# Side-chain swaps in a minibinder for a response regulatory domain

The target is a response regulatory domain-containing protein from unclassified Candidatus Aminicenantes.

Target sequence: MWPRTTFQPEKQVASSLSGKGWKILVVEDEAIIAMDIQSILNKIGFAQAEVVHTGEESIQKVASGRPHLVLMDIKLKGKLDGIQAAQEIFHQYNVPVIYITAFGDEGTLKRANGTARYGFITKPFEETDLQSTIQNALHKAYI

Starting binder sequence: QSFKYLIRKIASGKITLKELRRLRREFKRPAALPLFRLAEKAIETGRMDELLEVLESNPEIREEIEAMQ

This is the structural model for those sequences.
Amino acid sequence: MWPRTTFQPEKQVASSLSGKGWKILVVEDEAIIAMDIQSILNKIGFAQAEVVHTGEESIQKVASGRPHLVLMDIKLKGKLDGIQAAQEIFHQYNVPVIYITAFGDEGTLKRANGTARYGFITKPFEETDLQSTIQNALHKAYI
Amino acid sequence: QSFKYLIRKIASGKITLKELRRLRREFKRPAALPLFRLAEKAIETGRMDELLEVLESNPEIREEIEAMQ
């Protein structure tokens, strides 16, 4: 069950996206980064994002939770890397995925091929980069 | 300044927002940016205990915090 957040007076979500109750899943095995992403999402007006830590967990959570968007770290522990998990999520559930990448992931991003169509965010990221990439992806997928 | 030094300052629970922002400017390590943002929010909202719980979930960070006690 996805948590809910009351609208805040300083919400920055674009007018065409506001009021839609967007559910975002974060797939990240570094707790500090995951919490930072959740904090930024809350600040910009999204409901508290749920976090999972592996590609396998992400597929299960998408099946049960039906989020509107997934933020996927490419490098994950477990059998599936983030690209494999994202490909499965997109092909089975048609849920858009934004990749979270580290410097030096160029070869890995090449494997993403067409599944990078909703963008990527390079760590370490600025709040504005996260916000704009998410807003653009939601707009592209649902508006 | 080392990442351990930053953890010790944050975990002390006594760092002010002014001191944290000064450290952020002087530290100049972009990889620490998530931690600086979380610490600033924790100070502003009075929720440092929640941040410390997250930090303790990382074994290397937990060891540093326990050494302070």

Every structure and effect described here comes from computational prediction, not measurement.

## Helix 3 and target Asp36

The starting binder is our template until a better variant replaces it. The first variant is p.Pro34Leu/p.Glu40Lys/p.Leu51Phe. In binder helix 3, Pro34 rests against target Asp36 and Glu40 has no steady partner; in helix 4, Leu51 grazes target Met35. It would seem that these swaps leave predicted affinity lower. No reliable binding pose emerges, so none can be blamed individually.

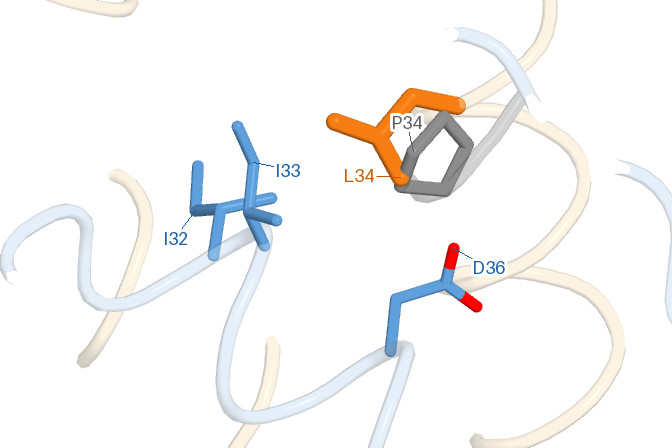
The p.Pro34Leu swap near target Ile32, Ile33 and Asp36, with the old side chain gray, the new one orange and target residues blue. Here and below, any dashes link polar atoms that lie close in one sampled model; the text counts only contacts that most of the models share.

Next comes p.Arg37Ala/p.Leu38Arg, also in helix 3. Binder Arg37 forms a salt bridge with target Asp36, hydrogen-bonds to the backbone of target Phe125 and lies against target Glu127. Binder Leu38 nestles among target Ile32, Met35 and Asp36. Swapped into the template, the pair impairs predicted binding. The pose becomes uncertain, plausibly because alanine cannot make the polar contacts and the new arginine meets a partly greasy surface.

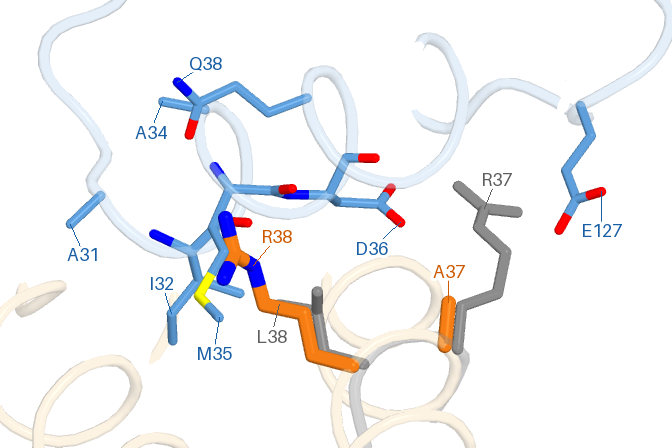
The p.Arg37Ala/p.Leu38Arg variant laid onto the template's pose, near target Ile32, Met35, Asp36 and Glu127.

The variant p.Arg37Pro/p.Leu38Phe replaces the same salt-bridging arginine and packed leucine. Predicted verdict: a large loss. The binder has no convincing placement. Proline may disturb the helix as well as removing the charge, and phenylalanine may be too bulky.

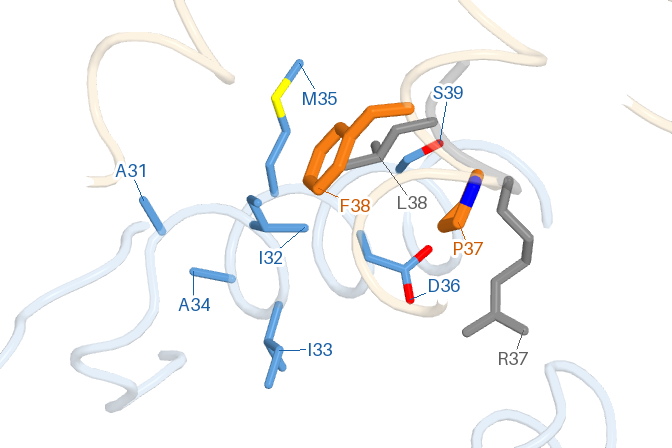
The p.Arg37Pro/p.Leu38Phe variant laid onto the template's pose, near target Ile32, Met35 and Asp36.

## Helix 5 and target Ile32

In p.Ala11Gly/p.Ile61Tyr, binder Ala11 in helix 1 has no steady target contact, while Ile61 in helix 5 leans on target Ile32. The pair appears to leave predicted affinity higher, and it becomes the template. Binder Tyr61 still meets target Ile32, and Gly11 gains no partner. The ring may cover the isoleucine better, although the swaps are not separated here.

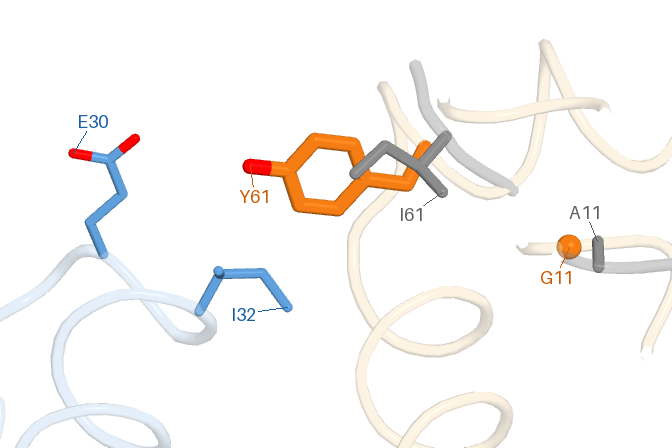
The p.Ala11Gly/p.Ile61Tyr swaps, with target Glu30 and Ile32.

## Helices 3 and 4 around target Met35 and Asp36

With p.Arg37Tyr/p.Leu38Ala we return to the binder's salt bridge to target Asp36 and the leucine beside it. Introduced into the template, the swaps sharply impair modelled binding. No dependable pose remains. Tyrosine lacks the positive charge, and alanine probably leaves target Ile32 and Met35 poorly covered.

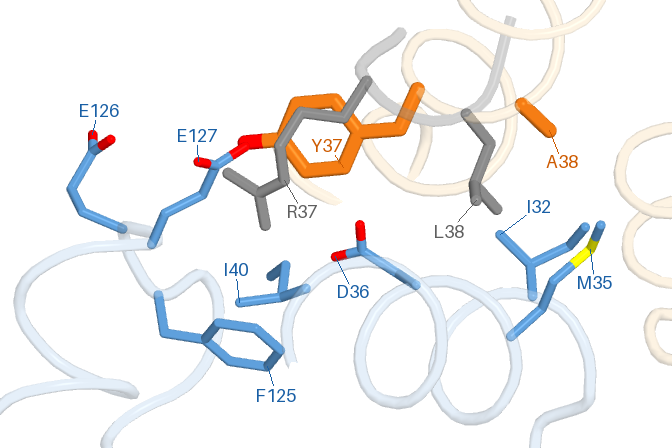
The p.Arg37Tyr/p.Leu38Ala variant laid onto the template's pose, near target Ile32, Met35, Asp36 and Phe125.

The variant p.Leu38Glu/p.Val54Thr alters two binder residues that touch target Met35; Val54, in helix 4, also meets target Ala31. Computed verdict: a large loss. The pose is unresolved. Both swaps bring polarity to a nonpolar patch, and glutamate may also repel target Asp36.

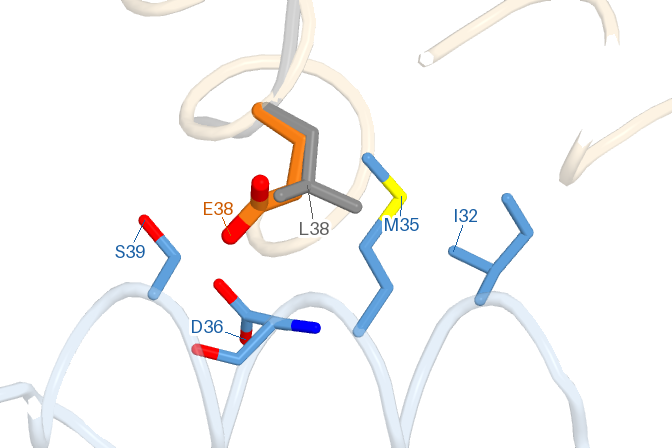
The p.Leu38Glu swap laid onto the template's pose, near target Ile32, Met35, Asp36 and Ser39.

The single swap p.Arg37Lys changes the binder residue that spans target Asp36, Phe125 and Glu127. It would seem to leave predicted affinity far lower, with no trustworthy pose. Positive charge alone is apparently insufficient. Arginine's broad guanidinium group can donate hydrogen bonds to separate partners, an arrangement that the shorter lysine probably cannot reproduce here.

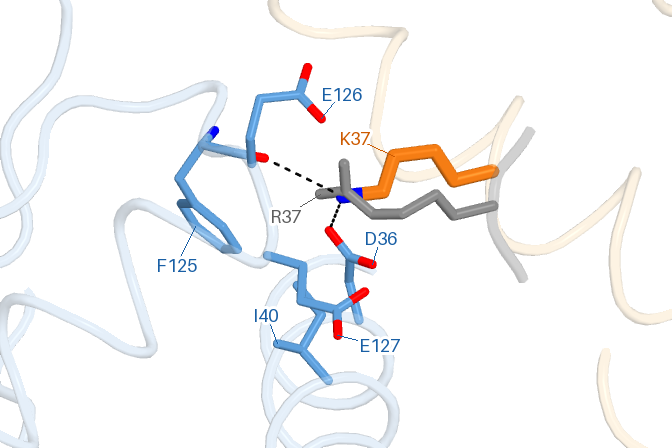
The p.Arg37Lys swap near target Asp36, Phe125 and Glu127.

In p.Pro30Gln/p.Val54Phe, binder Pro30 of helix 3 sits against target Pro124, and binder Val54 against target Ala31 and Met35. Placed in the template, the pair greatly weakens expected binding. The binder finds no clear position. The ring may crowd the target helix, though losing the proline could also matter.

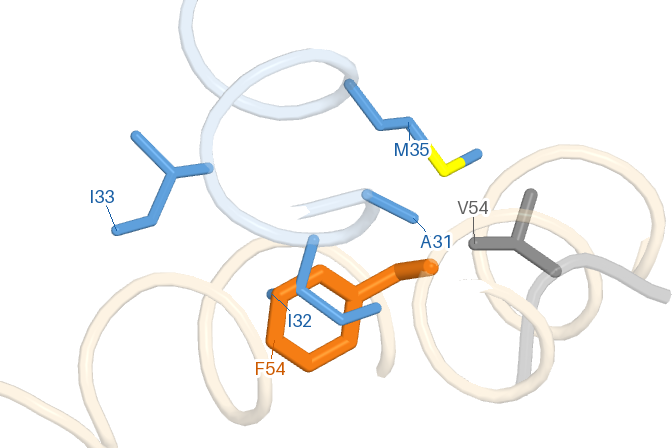
The p.Val54Phe swap laid onto the template's pose, near target Ala31, Ile32 and Met35.

## Helix 4 and the adjoining loop

The swap p.Glu50Pro changes a helix 4 residue that only brushes target Met35. Predicted verdict: a gain, and a new template. Binder Pro50 makes the same faint contact, so contacts do not explain the result. Removing a negative charge may suit this acidic target site.

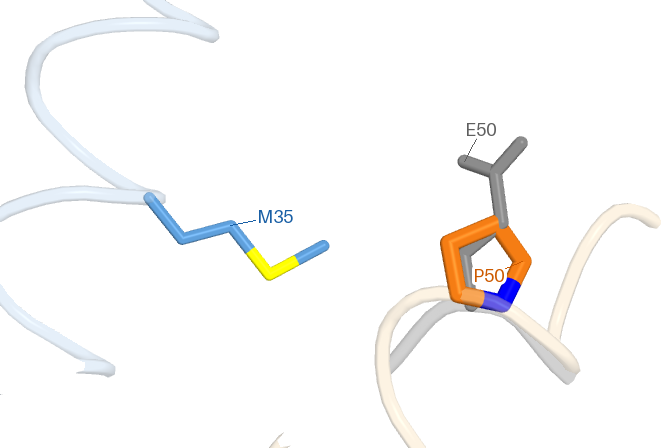
The p.Glu50Pro swap beside target Met35.

Further along helix 4, p.Leu55Met replaces a leucine resting on target Ile32. It would seem that predicted affinity stays about where it was, and the template is unchanged. Methionine touches that residue more lightly, suggesting that close packing here is dispensable.

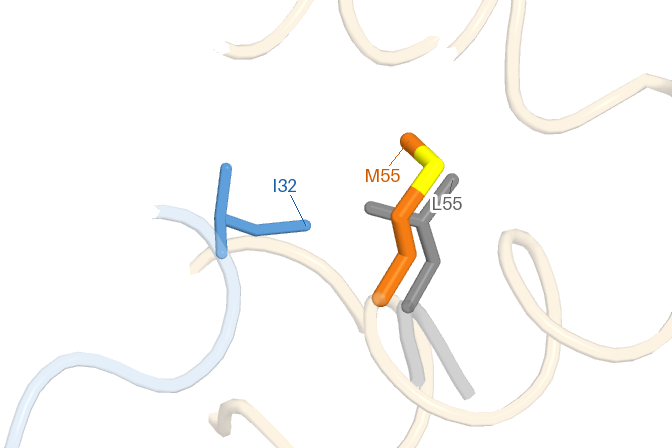
The p.Leu55Met swap beside target Ile32.

The variant p.Leu55Met/p.Glu56Lys/p.Glu63Arg repeats that swap and changes two binder glutamates, in helices 4 and 5, that lack steady target contacts. Swapped into the template, the trio boosts predicted binding and is carried forward. Binder Met55 skims target Ile32, binder Leu35 loses its contact there, and neither new charge finds a steady partner. Since methionine alone is neutral, the charge reversals probably contribute, perhaps through long-range attraction to the acidic site.

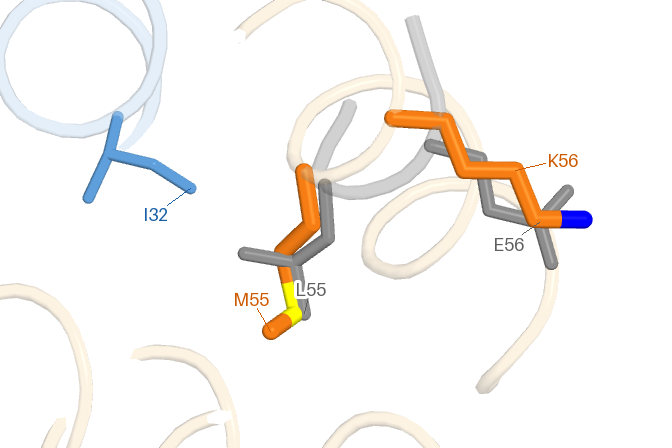
The p.Leu55Met/p.Glu56Lys swaps, with target Ile32.

In the loop after helix 4, p.Asn58Val replaces a residue with no steady target contact. Computed verdict: a gain, which joins the template. Binder Val58 just reaches target Ala31, while binder Val54 loses a contact with target Ile32. A nonpolar side chain may suit this edge, though these small shifts explain little.

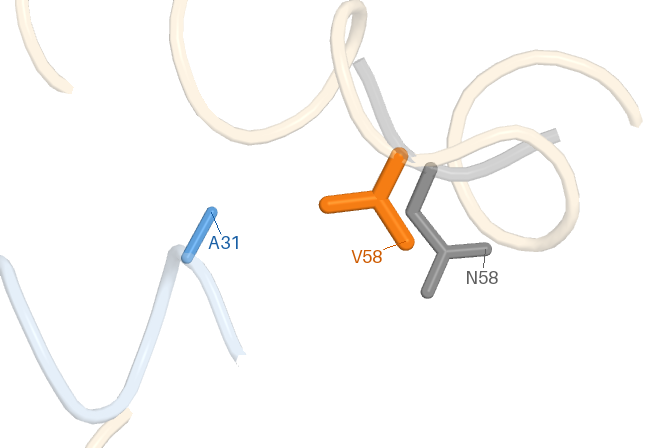
The p.Asn58Val swap beside target Ala31.

## Binder Pro34 and its neighbours

Now p.Pro34Leu appears alone, replacing the proline against target Asp36. It would seem to leave modelled affinity far lower. No reliable pose is found. Proline's compact ring may fit where leucine cannot, or may shape the backbone leading to binder Arg37.

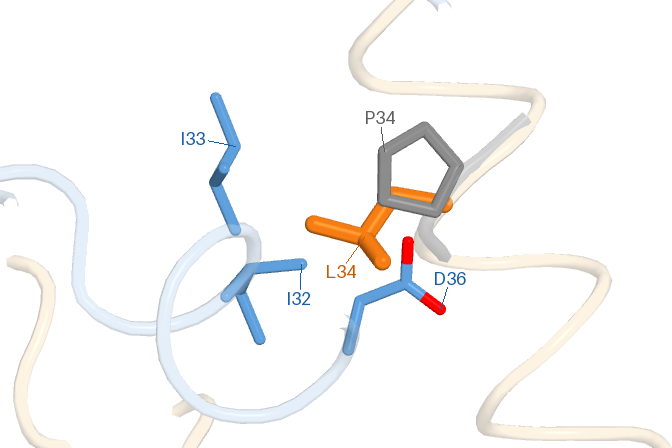
The p.Pro34Leu variant laid onto the template's pose, near target Ile32, Ile33 and Asp36.

The pair p.Pro34Glu/p.Arg37His changes two of the binder's partners for target Asp36. In the template, it severely impairs predicted binding, and the placement becomes uncertain. Glutamate would put like charges together, while histidine, short and mostly neutral, is unlikely to keep the salt bridge.

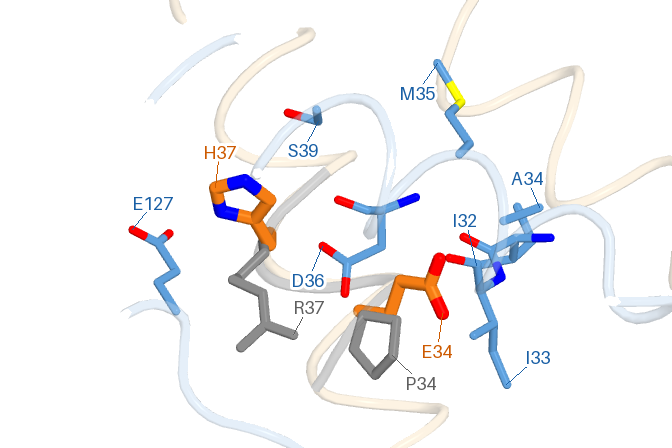
The p.Pro34Glu/p.Arg37His variant laid onto the template's pose, near target Ile32, Asp36 and Glu127.

## The patch around target Ala31 and Ile32, and its rim

The swap p.Val58Ile enlarges the loop residue that grazes target Ala31. Predicted verdict: neutral, so the template keeps valine. Binder Ile58 settles against both target Ala31 and Ile32, a reminder that more contact need not make a better design.

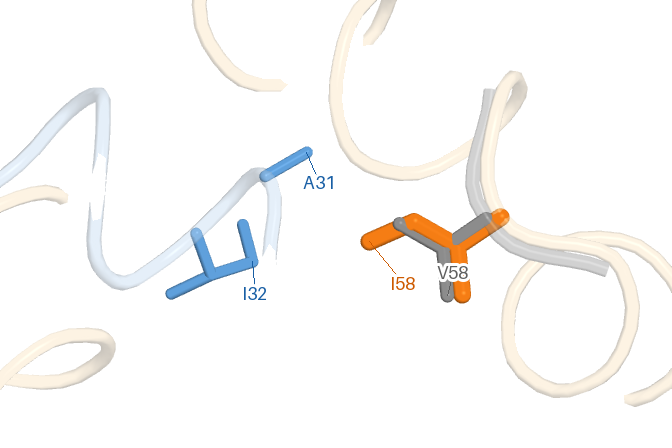
The p.Val58Ile swap beside target Ala31 and Ile32.

In p.Leu38Ile/p.Tyr61Ile, both original binder residues press against target Ile32. The pair appears to leave predicted affinity far lower. Binder Ile38 keeps target Met35 and Asp36 but loses target Ile32, which binder Ile61 only brushes. Although binder Val54 regains contact with that residue, poorer coverage of it is a likely cause, and either swap could be responsible.

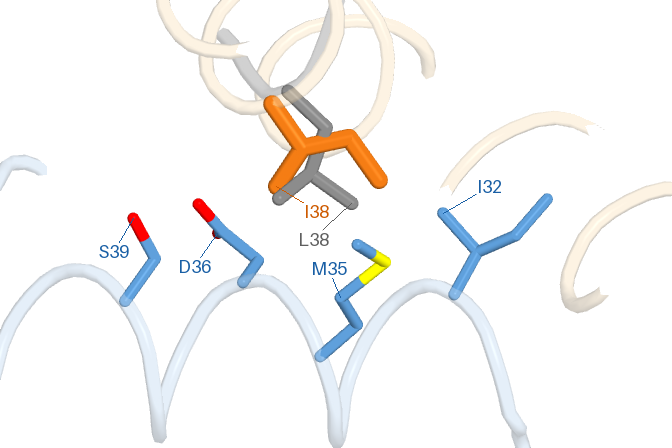
The p.Leu38Ile swap near target Ile32, Met35, Asp36 and Ser39.

Next is p.Lys41Tyr/p.Val54Phe/p.Val58Met. Binder Lys41 in helix 3 hydrogen-bonds to target Ser39; the two valines lie by target Ala31, with Val54 also on target Met35. Swapped into the template, the set strongly impairs expected binding, leaving no credible pose. Both variants carrying Phe54 fare badly, which suggests crowding, but neither isolates it.

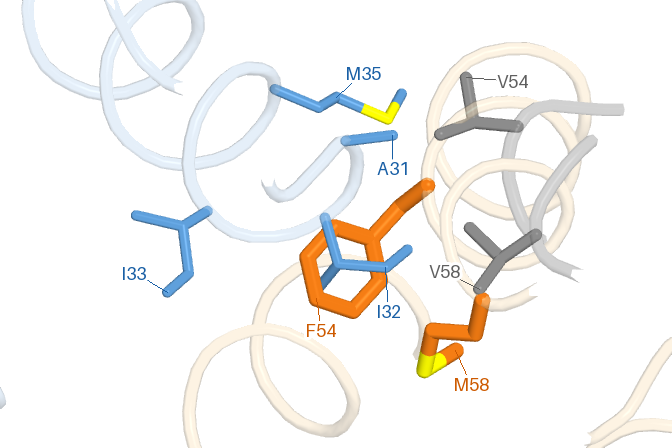
The p.Val54Phe/p.Val58Met swaps laid onto the template's pose, near target Ala31, Ile32 and Met35.

In p.Leu33Met/p.Leu51Phe/p.Ser57His, binder Leu33 of helix 3 skims the target loop at Pro124, Phe125 and Glu126. In binder helix 4, Leu51 now rests on target Met35 and Ser57 grazes target Ala31. Computed verdict: a large loss. The pose is unresolved; the two added rings may be too bulky, but the cause remains open.

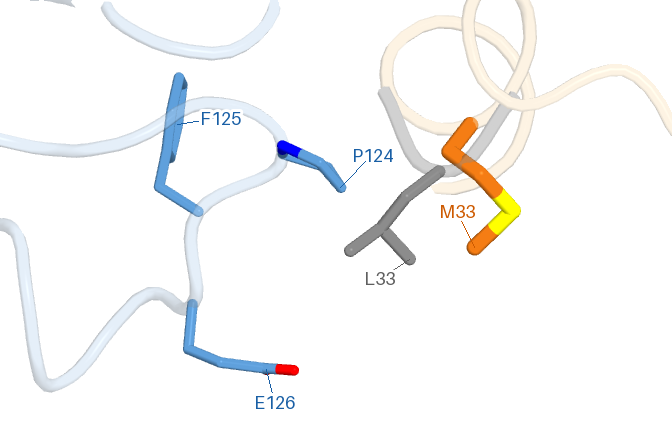
The p.Leu33Met swap near target Pro124, Phe125 and Glu126.

## The whole interface

The best design carries p.Ala11Gly/p.Glu50Pro/p.Leu55Met/p.Glu56Lys/p.Asn58Val/p.Ile61Tyr/p.Glu63Arg. It is predicted to bind far better than the starting binder, with a confidently modelled interface.

Final binder sequence: QSFKYLIRKIGSGKITLKELRRLRREFKRPAALPLFRLAEKAIETGRMDPLLEVMKSVPEYRREIEAMQ

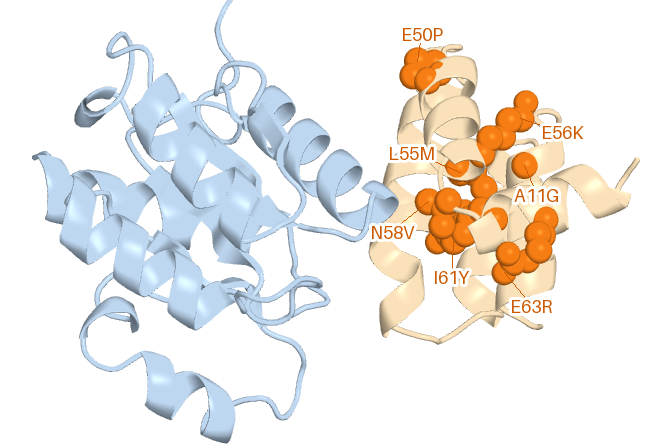
The final complex, with the target pale blue, the binder pale orange and side chains that differ from the start as orange spheres.

The predictions favor keeping the contact face of binder helix 3 intact. Position 37 calls for arginine, linking target Asp36 to the backbone of target Phe125; even lysine falls far short. Around it, the favored binder residues are Pro34 against target Asp36 and Leu38 across target Ile32, Met35 and Asp36, although Leu38 is never changed alone. Binder Pro30 on target Pro124, Leu35 back on target Ile32 and Lys41 bonded to target Ser39 complete this face, with their individual contributions untested.

Over target Ala31, Ile32 and Met35, the predictions favor moderately sized nonpolar side chains at binder positions 51, 54 and 58, together with tyrosine at 61. Position 55 accepts leucine or methionine, and 58 valine or isoleucine. Less negative charge around binder positions 50, 56 and 63 also appears helpful. The changes to avoid are replacing binder Arg37 or Pro34 and, judging from combined swaps, reshaping or charging Leu38 or putting bulky rings at 51 and 54.